Q: The target is an acetyltransferase from Thermobacillus: MNADVLEIRPMSGCGESVRREAALVFVDGFYRELSFLSPDRDRLADAFAPMINPDAFWLAVRNGAVVGILACSDRTKQAIRLDRERMRKSFGFLKSSIAYRVMKGEFEKGKWYPEGTGYIECVATSSAARRQGVASALLRFVLQHAPYRRYALDLMDTNTEARRLYDKMGFVESKRVREPFGRIKGFKERVFMEWPGGKSDWK

The starting antibody Fv, numbered sequentially along each chain, is: VH: EVQLVESGGGLVQPGGSLRLSCAASGFDFGLYFMNWVRQAPGKGLEWVGFIRSKVRGDTTEYSTSVKGRFTISRDNSKNTLYLQMNSLRAEDTAVYYCARIYYDGLFDFWGQGTLVTVSS VL: DIQMTQSPSSLSASVGDRVTITCRASSSVDDVHWYQQKPGKAPKLLIYDTSRLASGVPSRFSGSGSGTDYTLTISSLQPEDFATYYCQQDSYRPYTFGQGTKLEIK

Structure prediction before any mutation:
């Protein structure tokens, strides 16, 4: 009776080596943005692993390896607790200062939502596990198992595949915000979506 | 490794009561919805009901065939799922399986089942 | 309630045959799961979310479908595939199963 479904669990119950594995998945998923700091994925993972808040992360594990991550933050906890001094030591003063300012706003969005709302962020899948439904499984699991009445997220307007997933899960668009320097970043608007709860069987 | 072990099945007369237990191990029991599925001899599978996780308040839902007669409960400190069956009828004769719900209504691990026979 | 109707109810096939089992929902559902049950044993998850193999399931098993029509295919039947197969929907409560397809090896 040992069917091996993708194992999804909170990071907080896992050992410290798992934190670095999660950091590697994070770096791989956001490499385009993070490569500004360093092209070296191991250097990025070593710097970011201590800044991961395990209380906010959910892991997808297959065959003993972390193949996906998802963070759910709220008013009282951040997914990534940025450490300016660690970043400076790892990447130098100038690059770390620029990145810190940009990233701080991204990782504080959970504070903007009312109590009882989980903010979904840092969703990434290892390249070896892509197209295997890992992100979908993580999202479906977290919507059911995390202790929130409502959920929120945002995505780039060009990310149509993620949009289809969120629509299927019952997220509804709440607003669009023009992205500064959007032509340089390759998208025009950031789309915000909410999972409203309502008569949901999960609550 | 995930294990689910049902117990408490047996022979009971119509109108009687019986309580089934399911001992769970190898996972964070309170995190998951849990359910009961039954199978009458030589027949197919029938969902009985489920109980939600601790964070969802351990609330329950039932199929219409058992609503009002059966009660699902859990003791998260003992990693145990229960099914209290009252006002039993002959058509309740079945093997009763405990199953974990992974997400949605996906039953990813099943116990071996326990037989309940309702007969005069 | 969503009725799940499997076809055929039973079939006999030889080792090496390609076998297809269909499952039809009375109304559109998002996904279907498939379970295998051998005599005297509990059901075992075989395919989830329509097309995803559960870990440890041989690649000769596959699933497909959408809306109301779903299929389970065994590409080259093996002696250990003798079992009853059930489809299940989880889009609406109560969760419902097909009546089962008993597969017998000739």

A: All structures and binding effects here are predictions, not measurements.

Q: The first trial pairs VH Asp104Gln with VL Ala54Val. Asp104 salt-bridges the target's Arg140 and hydrogen-bonds through its backbone to Gln144; Ala54 grazes the target's Asp4. What happens?

A: Predicted binding is improved, making this the current lead. Gln104 keeps the backbone bond, Val54 rests against the target's Ala3 and Asp4, and VL Asp31 takes over the bridge to Arg140. Valine's extra surface may help, though neither replacement is tested alone.

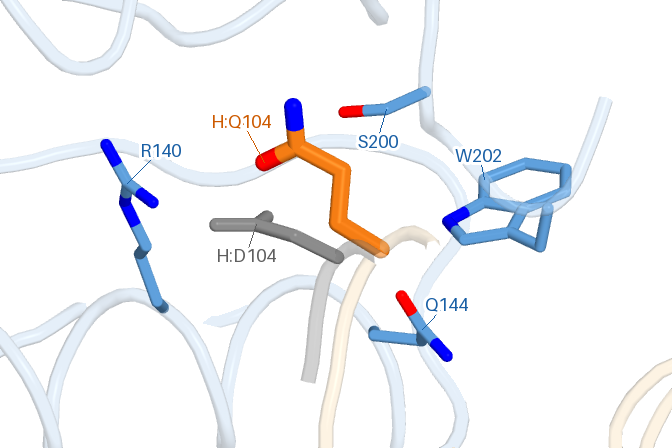
VH Asp104Gln near Arg140 and Gln144, with the old side chain gray, the new orange and target residues blue. These views use one predicted model apiece and draw its polar contacts as dashes; the discussion ignores those that don't recur across predictions.

Q: What about VH Gln104Leu, VL Asp30Leu and VL Val54Ala? Gln104 bonds to target Gln144, Asp30 has no lasting partner, and Val54 touches target Ala3 and Asp4.

A: Computed binding goes down sharply, and the complex cannot be modelled reliably. Leucine may suit the polar surroundings of VH 104 poorly, and alanine offers less surface than valine.

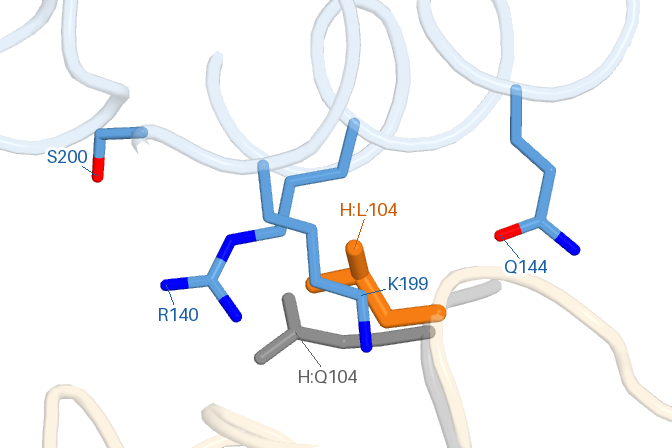
VH Gln104Leu near target Arg140, Gln144 and Lys199.

Q: Next come VH Val55Ala, VL Arg52Asn and VL Tyr92Phe. Val55 lies against target Pro147, Arg52 brushes Gln132 and Gly133, and Tyr92 makes no stable contact.

A: This comes out behind in the prediction. Ala55 only skims target His145, and neither new VL residue engages. Losing the nonpolar contact with Pro147 is a plausible cause.

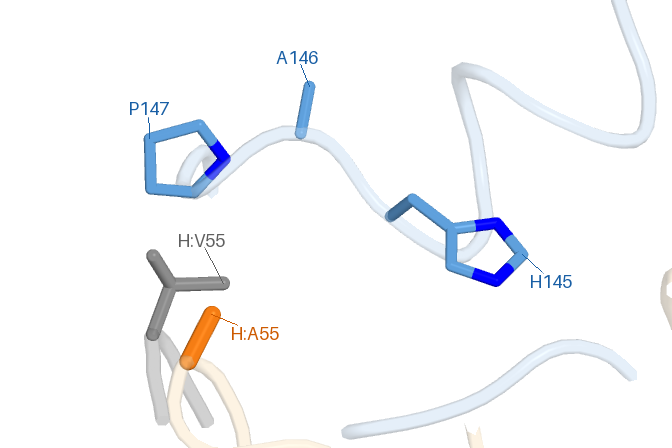
VH Val55Ala beside target His145, Ala146 and Pro147.

Q: How do VH Arg56Phe and VH Asp108Trp fare? Arg56, in CDR-H2, hydrogen-bonds to the target backbone at Leu143, Gln144, Ala146 and Tyr148 and touches Trp202. Asp108 contacts target Val5.

A: Predicted affinity is far lower, with no dependable placement. Phenylalanine cannot donate hydrogen bonds to the backbone carbonyls at this helix end, and tryptophan may crowd Val5.

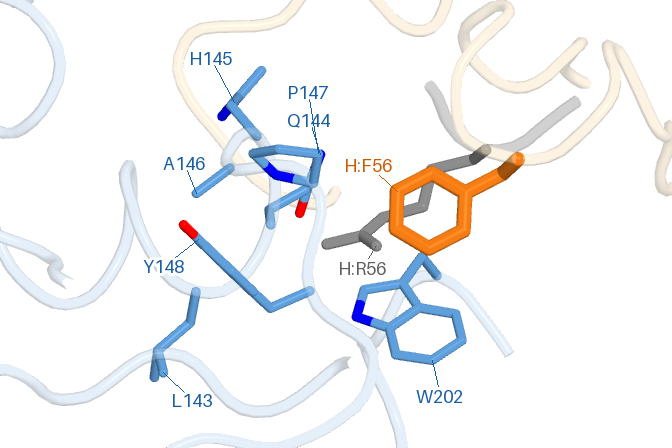
VH Arg56Phe overlaid on the earlier design's pose, near target Leu143 to Tyr148.

Q: And VH Arg56Lys, VH Gln104Glu and VL Asp31Glu? Arg56 holds that target backbone, Gln104 bonds to Gln144, and Asp31 bridges Arg140 and Lys168.

A: Predicted binding is essentially unchanged, so the current lead stays. Lys56 still bonds to the target backbone at Ala146 and Tyr148. Glu104 bridges target Arg140 and Lys199, while Glu31 keeps only Lys168. Lysine seems able to stand in for arginine, and the extra salt bridging brings no evident net gain.

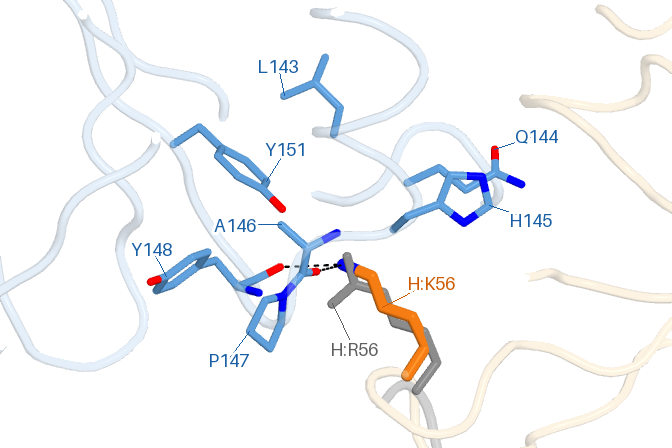
VH Arg56Lys near target Gln144, Ala146 and Tyr148.

Q: Take VH Leu31Tyr with VH Tyr103His. Leu31 nestles against the target's Trp58, Phe141 and His145, and Tyr103 against Ala137, Arg140 and Phe141.

A: The pair comes out far behind in the prediction, and its position is uncertain. Both replacements border Phe141: tyrosine may be too large for leucine's space, and histidine too small and polar to cover the helix.

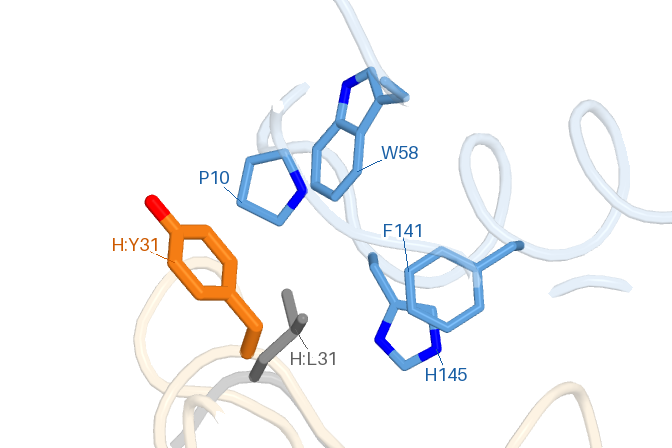
VH Leu31Tyr near target Trp58, Phe141 and His145.

Q: What of VH Phe33Trp, Tyr102Leu and Leu106Ile? Phe33 touches target Gln144 and Trp202. Tyr102, in CDR-H3, contacts Val5, Leu6, Ile8 and Phe141 and hydrogen-bonds to Leu6 and His145. Leu106 grazes Val5.

A: Computed binding goes down a long way. Trp33 meets target Gln144, His145 and Asp201, but Leu102 hardly reaches tyrosine's partners and Ile106 is disengaged. The likeliest cause is position 102, where leucine lacks both the ring and the hydroxyl.

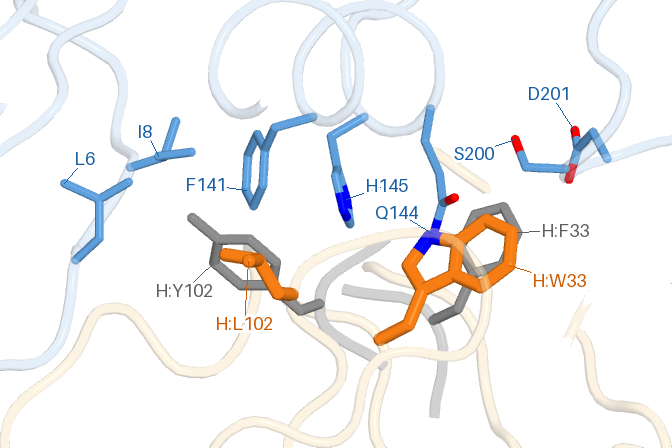
VH Tyr102Leu and Phe33Trp near target Leu6, Phe141, Gln144 and Asp201.

Q: Another trial combines VH Arg52Gly, VH Tyr103Arg and VL Tyr48Met. Arg52 skims target Asp201 and Trp202, Tyr103 covers Ala137, Arg140 and Phe141, and Tyr48 touches Val5.

A: Predicted binding is greatly reduced, and no trustworthy arrangement emerges. Arg103 would put positive charge beside the target's Arg140, though the other replacements could also contribute.

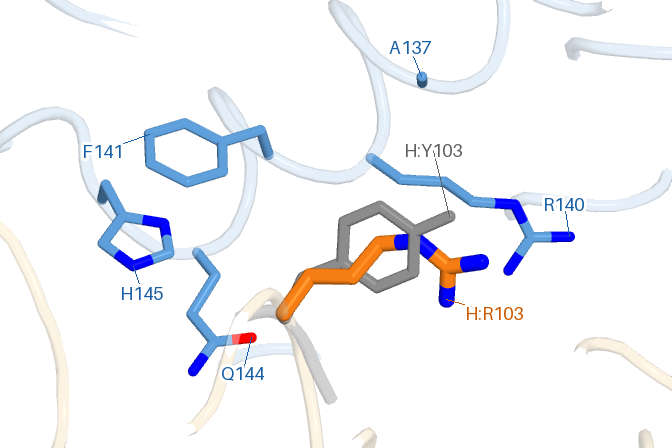
VH Tyr103Arg near target Ala137, Arg140 and Phe141.

Q: What follows from VH Asp108His and VL Ser55His? Asp108 touches target Val5, and Ser55 forms a backbone-to-backbone hydrogen bond with Asp4.

A: Predicted affinity is much lower, and the binding mode is unresolved. Larger side chains may obstruct the close approach to the target's N-terminal segment.

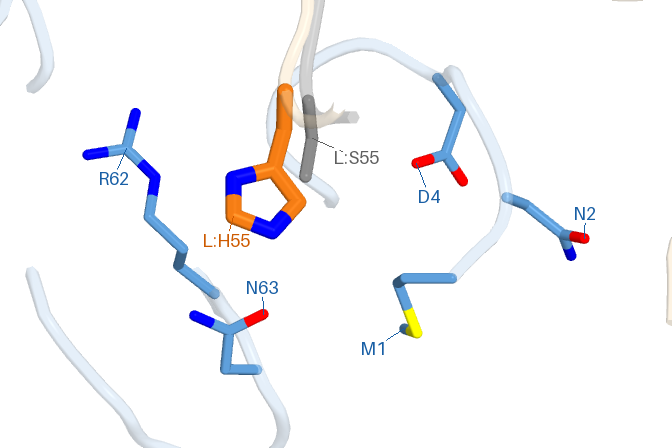
VL Ser55His overlaid on the earlier design's pose, near target Met1, Asn2 and Asp4.

Q: Consider VH Phe33Trp, Arg56Lys and Asp58Gly. Phe33 touches target Gln144 and Trp202, Arg56 bonds to the backbone at the helix end, and Asp58 has no regular partner.

A: This comes out ahead in the prediction and becomes the current lead. Trp33 lies against target Gln144 and Asp201. Lys56 bonds to the backbone of Leu143, Ala146 and Tyr148, and also to Tyr151. VH Leu31 gains a backbone bond to His145, while Gly58 touches nothing consistently. Trp33 and Lys56 may fit well together, or glycine may relax the loop; the credit cannot be divided.

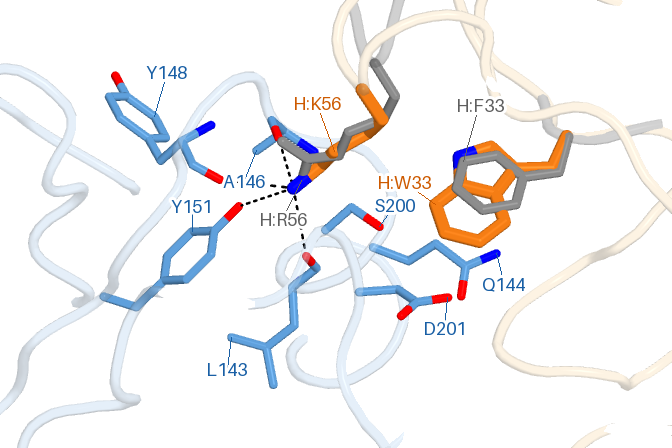
VH Arg56Lys and Phe33Trp near target Leu143, Gln144, Tyr151 and Asp201.

Q: How about VL Asp31Glu and VL Tyr95Trp? Asp31 bridges target Arg140 and Lys168; Tyr95 has no lasting contact.

A: Computed binding holds about level, and neither is kept. Glu31 preserves both bridges and Trp95 stays unengaged, suggesting that charge matters more than length at VL 31.

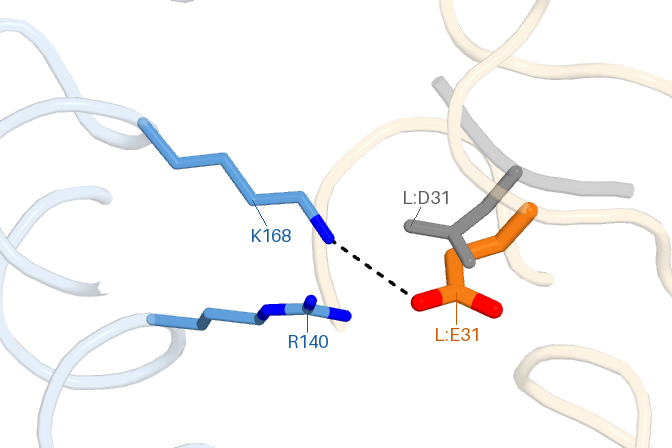
VL Asp31Glu with target Arg140 and Lys168.

Q: And VL Asp31Glu with VH Phe107Leu and VL Ser91Thr? Asp31 has those same bridges, Phe107 has no stable target contact, and Ser91 brushes target Lys203.

A: Predicted affinity is about the same, so the current lead stands. Glu31 bridges only target Arg140, which VH Gln104 now also hydrogen-bonds. Leu107 and Thr91 remain peripheral, which probably explains the tolerance.

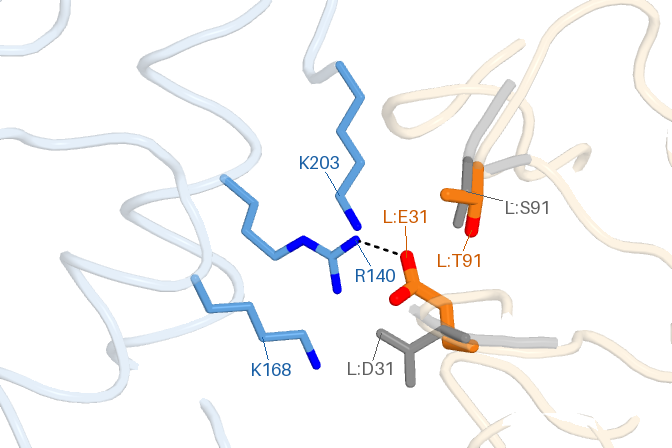
VL Asp31Glu and Ser91Thr with target Arg140, Lys168 and Lys203.

Q: What about VH Tyr102Asp and VL Ser55Arg? Tyr102 contacts target Val5, Leu6 and Phe141 and bonds to Leu6 and His145; Ser55 pairs with the backbone of Asp4.

A: Predicted binding is heavily reduced, with no reliable model of the complex. Aspartate would place a short, charged group in a nonpolar patch, and arginine may be too bulky at VL 55.

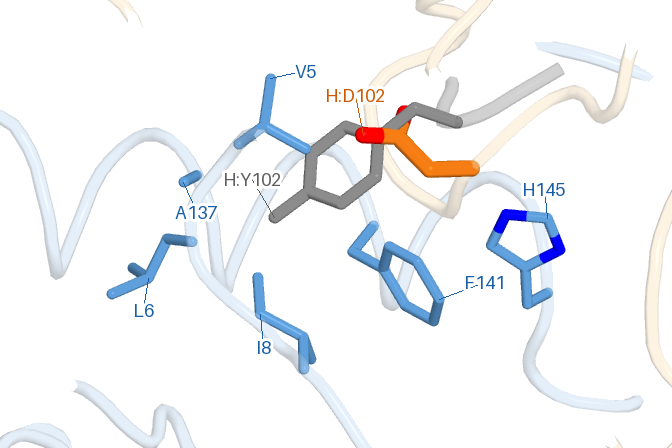
VH Tyr102Asp overlaid on the earlier design's pose, near target Leu6, Ile8 and Phe141.

Q: Now VH Ile101Glu, VH Tyr103His and VL Arg93Ile. Ile101 grazes target Gln144 and His145, Tyr103 covers Ala137, Arg140 and Phe141, and Arg93 bridges Asp201 and bonds to the backbone of Lys203.

A: The variant lands far behind in the prediction. Glu101 stays marginal, His103 keeps only target Arg140, and Ile93 disengages. VH Arg52 also loses its bridge to Asp201. Less nonpolar cover and lost charge pairing probably both count.

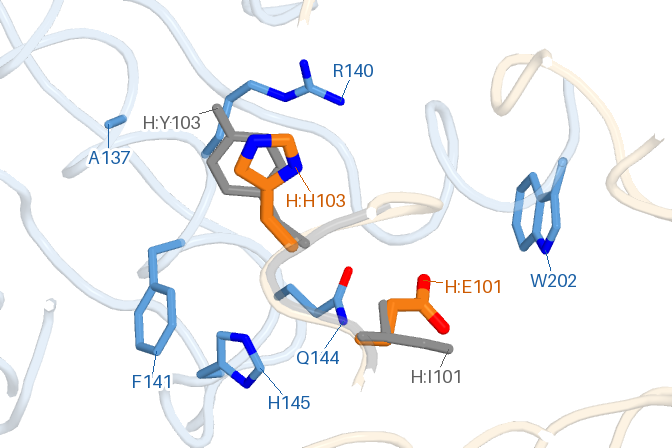
VH Tyr103His and Ile101Glu near target Arg140, Phe141 and Gln144.

Q: What happens with VH Trp33Tyr, Lys56Arg and Gln104Leu? Trp33 touches target Gln144 and Asp201, Lys56 bonds to the helix end and Tyr151, and Gln104 bonds to Gln144 and touches Trp202.

A: Computed binding goes down steeply, which the contacts do little to explain. Tyr33 adds a hydrogen bond to target Asp201, Arg56 holds the backbone and Tyr151, and Leu104 keeps glutamine's contacts, though VH Leu31 loses its bond to His145. Leu104 is a suspect, since both variants carrying it fare badly.

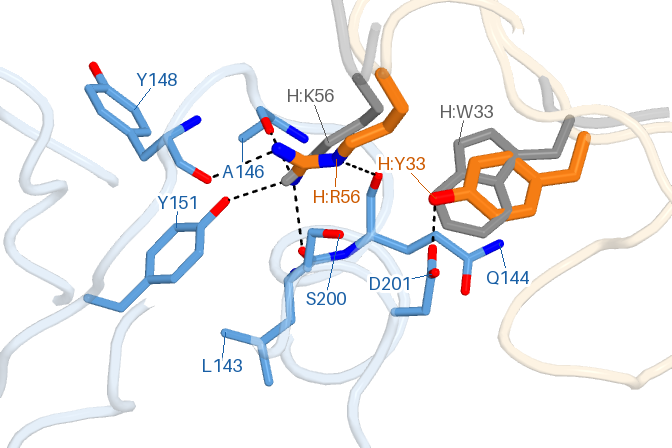
VH Lys56Arg and Trp33Tyr near target Gln144, Tyr148, Tyr151 and Asp201.

Q: Which design is best overall?

A: The one carrying VH Phe33Trp, Arg56Lys, Asp58Gly and Asp104Gln with VL Ala54Val. Its predicted binding is greatly improved over the start, and its interface is modelled with confidence: VH: EVQLVESGGGLVQPGGSLRLSCAASGFDFGLYWMNWVRQAPGKGLEWVGFIRSKVKGGTTEYSTSVKGRFTISRDNSKNTLYLQMNSLRAEDTAVYYCARIYYQGLFDFWGQGTLVTVSS VL: DIQMTQSPSSLSASVGDRVTITCRASSSVDDVHWYQQKPGKAPKLLIYDTSRLVSGVPSRFSGSGSGTDYTLTISSLQPEDFATYYCQQDSYRPYTFGQGTKLEIK

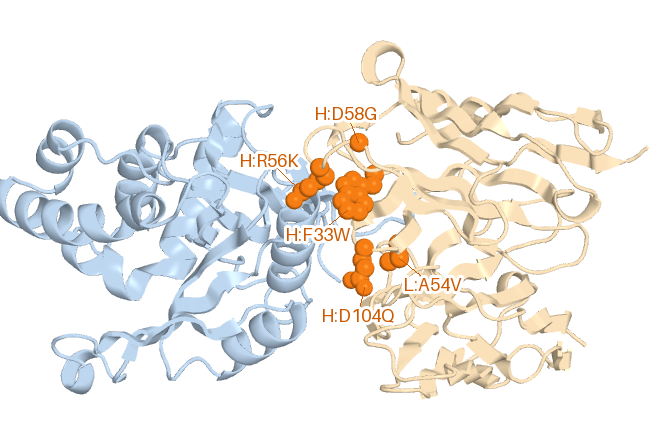
The whole final complex, target pale blue and binder pale orange, with side chains that differ from the start as orange spheres.

Q: What does this target want from a binder?

A: The predictions favor leucine at VH 31 and tyrosines at VH 102 and 103 around the target's Phe141. At the helix end they favor a positive hydrogen-bond donor at VH 56, with lysine alongside VH Trp33 in the best design, and valine at VH 55 against target Pro147. A polar residue suits VH 104. Acids at VL 31 and 49 meet target Arg140, while arginines at VH 52 and VL 93 meet Asp201. VL Val54 and Ser55 fit the target's N-terminal segment.

The predictions disfavor replacing either tyrosine, putting phenylalanine at VH 56 or leucine at VH 104, and adding bulk at VH 31, VH 108 or VL 55. Every trial combines replacements, so each preference remains an inference.